Interviewer: The starting design is a nanobody against a HicB-like antitoxin domain-containing protein from Peptostreptococcus.

The target sequence is: MKKVFTYPIVAREVEKDWIIYIPDFEMFGGVTQAKRTRDIRKMAADYIEVAIKELHESCESIPKASKIKDVKRDDSTDYRMYVSVEIDL

The nanobody sequence is: DVQLVESGGGLVQPGGSLRLSCAASGFRVLLFPMGWFRQAPGKEREFIGTIAGGSSKTWYAVSEKGRFTISRDNSKNTLYLQMNSLRPEDTAVYYCARDSGFSPRLEYAYWGQGTLVTVSS

Numbering runs sequentially along each chain, with no antibody scheme. How does the nanobody sit?

Designer: Its CDR1 lays L30, L31 and F32 against a largely hydrophobic patch around target F28, Y47 and V50, while R28 forms salt bridges with target E54 and E60. CDR2 covers target T32 to K35 and M43, and CDR3 reaches target I19 and E26. All structures and binding outcomes here are predictions, with no measurements behind them.

Interviewer: Each candidate is compared with the best design so far, the reference. What does P33I do in CDR1?

Designer: It is predicted to stabilize the complex greatly. Proline touches only target V31, whereas isoleucine extends along that strand to T32 and Q33. Binder T50 also gains a hydrogen bond to target Q33. The larger hydrophobic side chain probably covers the strand more fully. This candidate becomes the reference.

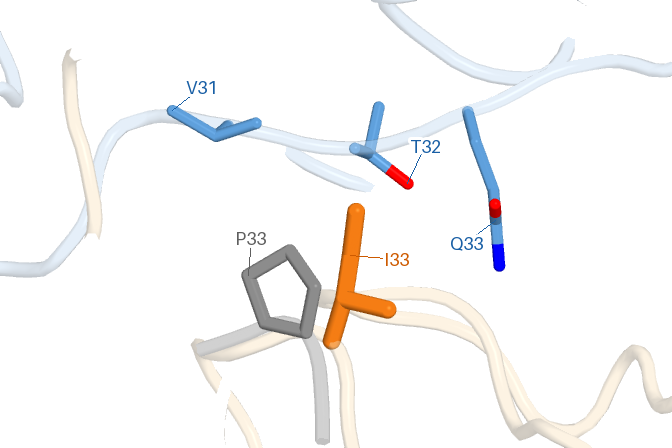
P33I beside target V31, T32 and Q33, with the old side chain gray, the new one orange and target residues blue. In every panel, a dashed line is a polar contact in that particular model; the text counts only contacts that most of the models share.

Interviewer: And F32Y, next door?

Designer: By the model, that candidate is far less likely to bind. Both rings rest on target F28 and G29, and tyrosine adds a hydrogen bond to the G29 backbone, so the contacts alone don't explain it. Perhaps stripping water from the hydroxyl costs more than the bond repays. Binder F32 stays.

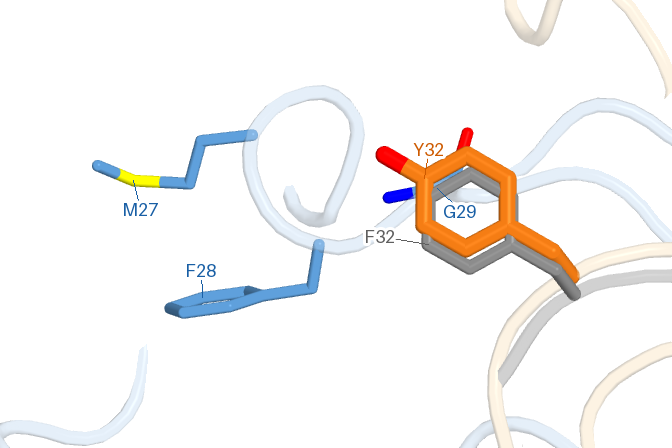
F32Y with target M27, F28 and G29.

Interviewer: What happens with I33T?

Designer: Strong destabilization is predicted. Threonine hydrogen-bonds to the backbone of target V31 but gives up isoleucine's packing along V31 to Q33. Elsewhere, binder L31 loses its packing against target Y47, and binder R105 approaches the like-charged target R12. Both side chains branch near the backbone, so isoleucine's nonpolar bulk seems to be what counts, and it stays.

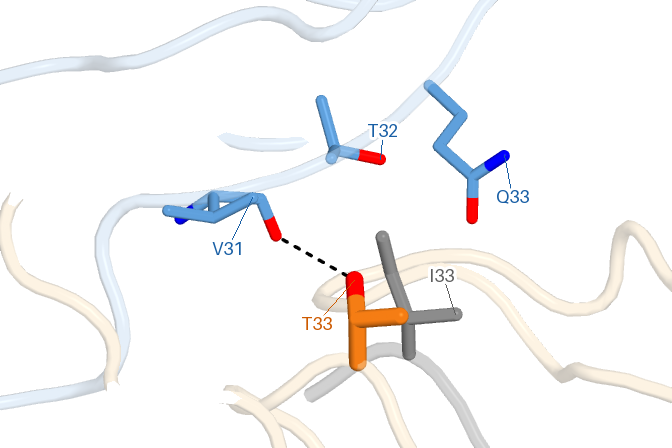
I33T alongside target V31, T32 and Q33.

Interviewer: In CDR2, how does G53L fare?

Designer: It makes binding much less likely, by the model. Glycine makes a backbone hydrogen bond to target T32, but with leucine the nanobody has no reliable placement. There are no new contacts to inspect, though leucine may be too bulky where the backbone lies so close to the target. The reference stands.

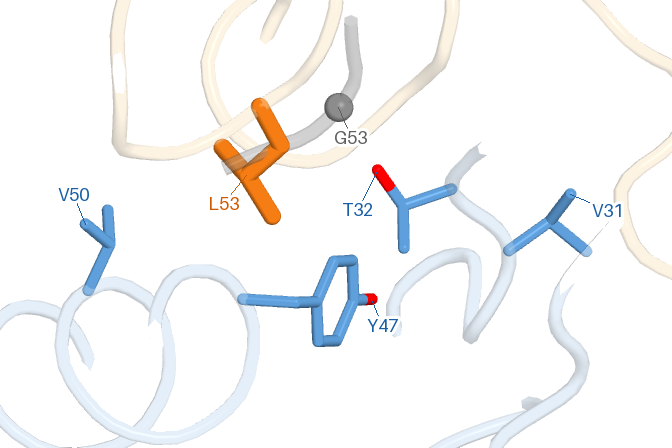
G53L among target V31, T32, Y47 and V50.

Interviewer: And G53A at the same position?

Designer: Alanine is predicted to stabilize the complex. It keeps the backbone hydrogen bond to target T32 and adds packing against T32 and Y47. Taken with leucine, this suggests a small gap that a methyl group can fill but a larger group overfills. G53A is carried forward.

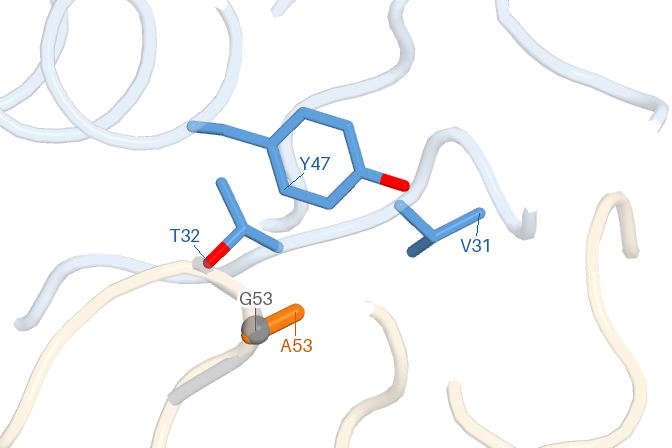
G53A with target V31, T32 and Y47.

Interviewer: What about L30Y, F102Y and L106V together?

Designer: The combination is predicted to destabilize the complex severely and is dropped. In the reference, binder L30 lies on target V50 and E54, binder F102 nestles among target Y21, I22, P23, E26, G30 and V31, and binder L106 meets target I19. The candidate cannot be positioned with confidence, and no single mutation can be blamed.

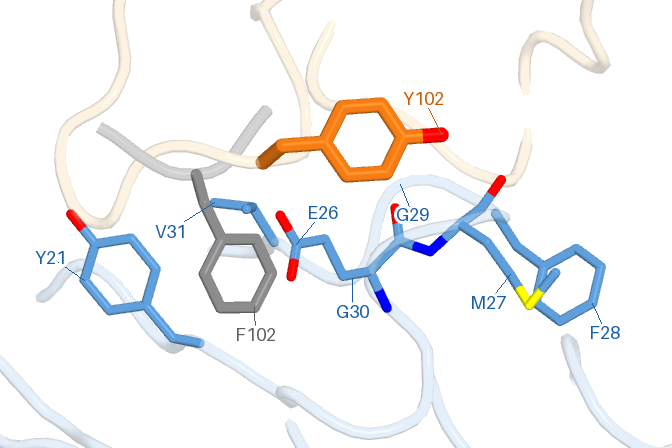
F102Y, laid onto the earlier design's pose, with target Y21 and E26 through V31.

Interviewer: How does L31V compare?

Designer: The model makes it far less likely to bind. Leucine sits against Y47 and A51 on a target helix. Valine keeps the packing and backbone hydrogen bond with Y47, but touches target F28 in place of A51. Binder F102 also loses target Y21, I22 and P23. The shorter side chain may reseat the nanobody at CDR3's expense. Leucine is retained.

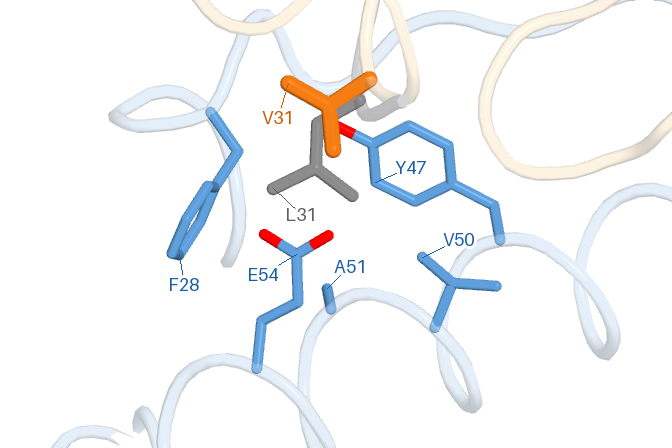
L31V amid target F28, Y47, V50, A51 and E54.

Interviewer: What comes of combining L31I, I33P and W59Y?

Designer: A large predicted destabilization, with no dependable bound arrangement, so none is kept. The mutations alter the residues that meet target Y47 and A51, V31 to Q33, and Q33 and K35, respectively. Restoring proline undoes an earlier gain and plausibly contributes, but its share cannot be separated here.

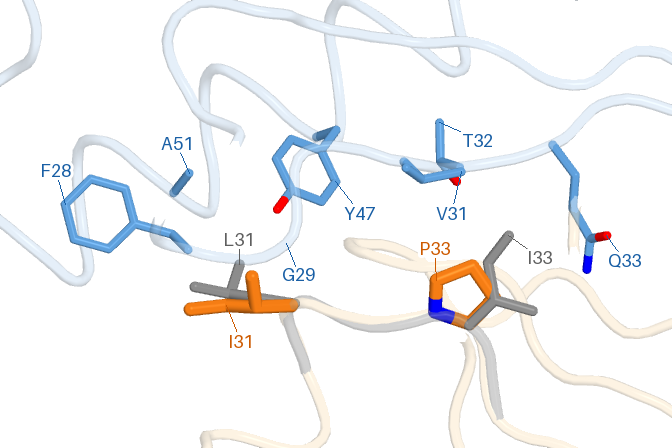
L31I and I33P, laid onto the earlier design's pose, near target F28, G29, V31 to Q33, Y47 and A51.

Interviewer: And I33H with A52H and F102L?

Designer: Binding becomes far less likely, by the model, and the interface is too uncertain to read. Histidines replace the isoleucine covering the target strand and an alanine that only grazes target T32, Q33 and M43, while leucine removes the ring beside target Y21. Crowding or lost packing could each be responsible. The reference is unchanged.

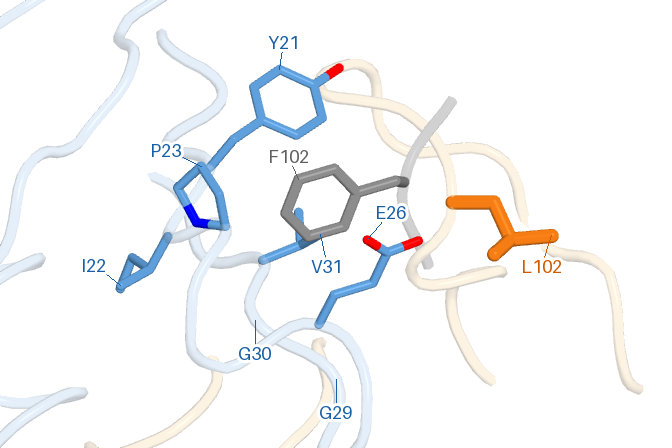
F102L, laid onto the earlier design's pose, with target Y21 to P23, E26 and G29 to V31.

Interviewer: What does R28N do?

Designer: Predicted stability is about the same. The reference's arginine forms a salt bridge with target E54, which asparagine merely brushes. Binder L31 gains target F28 and V50, while binder F102 trades packing on target Y21, I22 and P23 for a backbone hydrogen bond with G29. These shifts may offset each other, or the salt bridge may be worth little. Arginine stays.

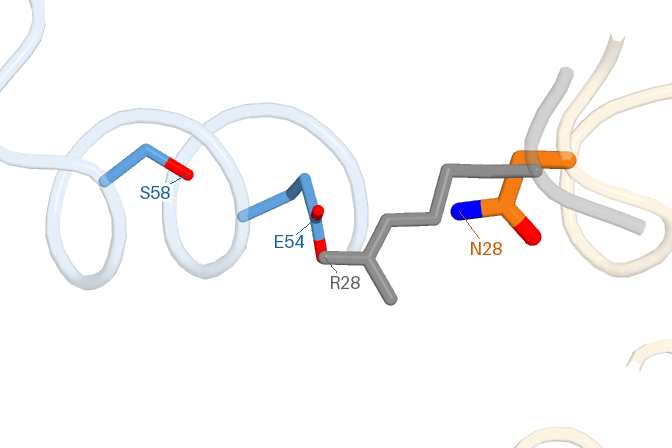
R28N near target E54 and S58.

Interviewer: How about I51D, G101N and F102I?

Designer: Together they are predicted to destabilize the complex substantially. Binder position 51 hardly touches target Q33 either way. Unlike glycine, N101 hydrogen-bonds to the target backbone at E26 and G29, but I102 holds none of phenylalanine's contacts steadily, and binder S103 loses its bond to target Y21. Losing the ring is one plausible cause and the new charge at 51 another. None is adopted.

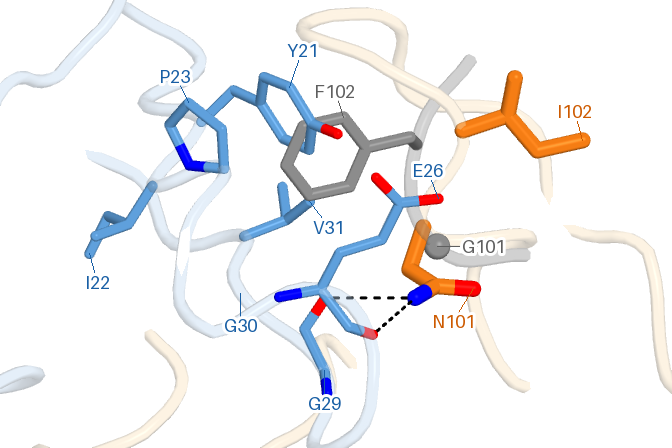
F102I and G101N with target Y21 to P23, E26 and G29 to V31.

Interviewer: And S103D alone, in CDR3?

Designer: It is about as likely to bind as the reference, by the model. Serine's backbone hydrogen bond to target Y21 goes, and aspartate finds no lasting partner. Binder P104 also loses its backbone bond to target R12, and binder L106 leaves target I19. These contacts may therefore contribute only modestly. Serine remains.

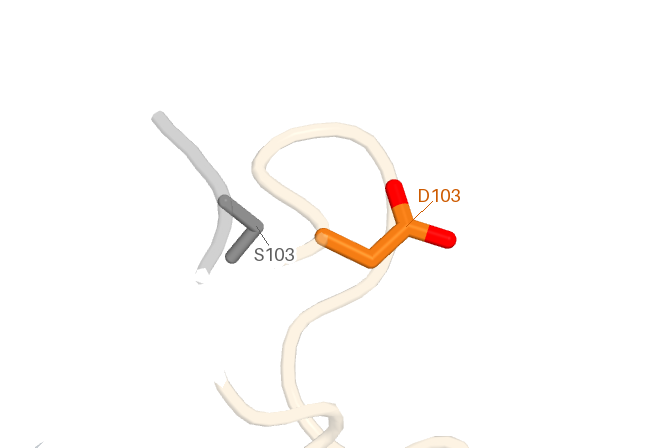
S103D, with no target residue close enough to be drawn.

Interviewer: What is the outcome for L30I, K57S and F102Y?

Designer: This set is predicted to stabilize the complex, and all three enter the reference. I30 keeps leucine's contacts with target V50 and E54, while S57 largely lets go of target M43. Y102 retains target Y21, P23, E26 and V31, though not I22 or G30. Binder L31 gains target V50, and framework N74 hydrogen-bonds to target E54. No mutation can take sole credit, but tyrosine at 102 is tolerated here, hinting that its earlier companions, L30Y or L106V, were the difficulty.

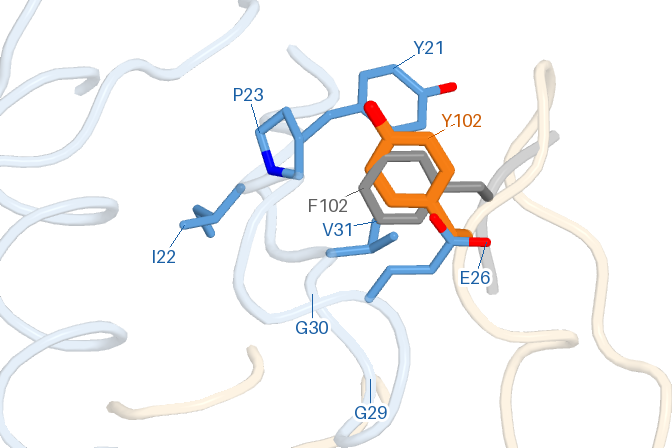
F102Y among target Y21 to P23, E26 and G29 to V31.

Interviewer: What does G101Q change?

Designer: The predicted likelihood of binding hardly moves. Glycine skims target G29 and V31, while glutamine hydrogen-bonds to the backbone of E26 and G29. Binder R105 gains packing on target V14 and a salt bridge with E15, but binder Y102 loses target Y21, P23 and V31. The gains and losses appear to cancel, and glycine is kept.

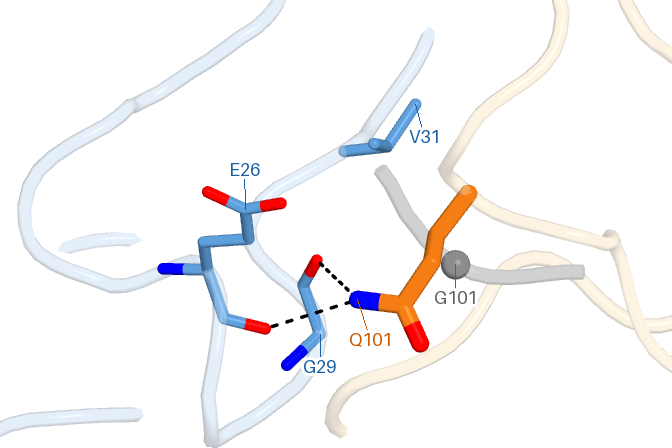
G101Q beside target E26, G29 and V31.

Interviewer: And S103Y?

Designer: It leaves predicted stability essentially level. Where serine makes a backbone bond to target Y21, tyrosine spreads over V10, A11, R12, I19 and Y21, and hydrogen-bonds to D78 and the R12 backbone. However, binder Y102 loses target Y21, P23 and E26. The neighbouring rings may be unable to seat well together. The reference holds.

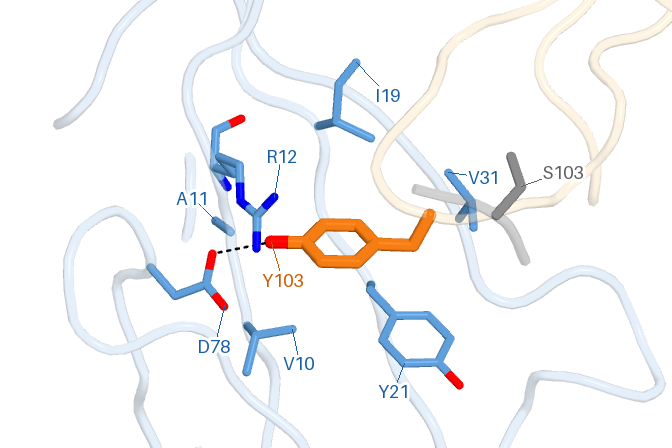
S103Y with target V10, A11, R12, I19, Y21, V31 and D78.

Interviewer: How does A52D fare in CDR2?

Designer: That candidate is less likely to bind, by the model. Aspartate presses on target Q33, which alanine only grazes, but binder T50 loses its hydrogen bond to Q33 and binder I33 loses target V31. A larger, charged group probably disturbs its neighbours' fit along the strand. Alanine stays.

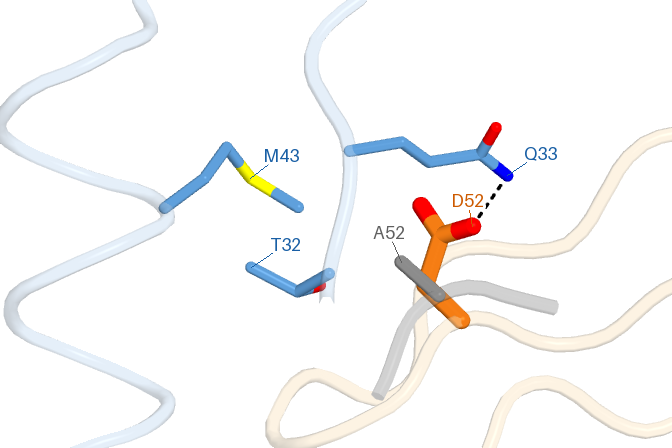
A52D next to target T32, Q33 and M43.

Interviewer: Which design comes out best overall?

Designer: The one carrying L30I, P33I, G53A, K57S and F102Y. By the model, it is far more likely to bind than the start, and its interface is predicted with confidence.

Its sequence is: DVQLVESGGGLVQPGGSLRLSCAASGFRVILFIMGWFRQAPGKEREFIGTIAAGSSSTWYAVSEKGRFTISRDNSKNTLYLQMNSLRPEDTAVYYCARDSGYSPRLEYAYWGQGTLVTVSS

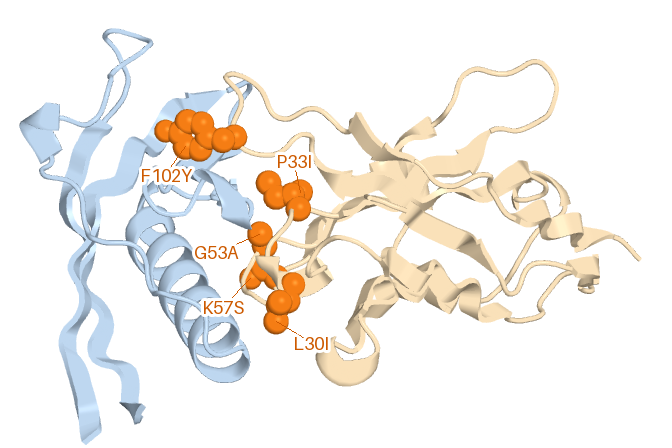
The whole final complex, with the target pale blue, the binder pale orange and side chains that differ from the start as orange spheres.

Interviewer: So what does this target want from a binder?

Designer: The predictions favor a closely fitted, hydrophobic CDR1. That means isoleucine at 33 along the target's V31 to Q33 strand, leucine at 31 against target Y47, V50 and A51, and phenylalanine at 32 on target F28 and G29. Isoleucine or leucine serves at 30. In CDR2 they favor small side chains, with alanine at 52 and 53, while T50 and W59 engage target Q33. In CDR3 they appear to favor an aromatic ring at 102 against target Y21, P23, E26 and V31, although no candidate changes that position alone.

Binder positions 28, 101 and 103 are more forgiving. The mutations to avoid shorten 31, add a hydroxyl at 32, or put proline or threonine at 33, aspartate at 52 or leucine at 53. Extra hydrogen bonds bring no predicted benefit here when they come at the cost of existing packing.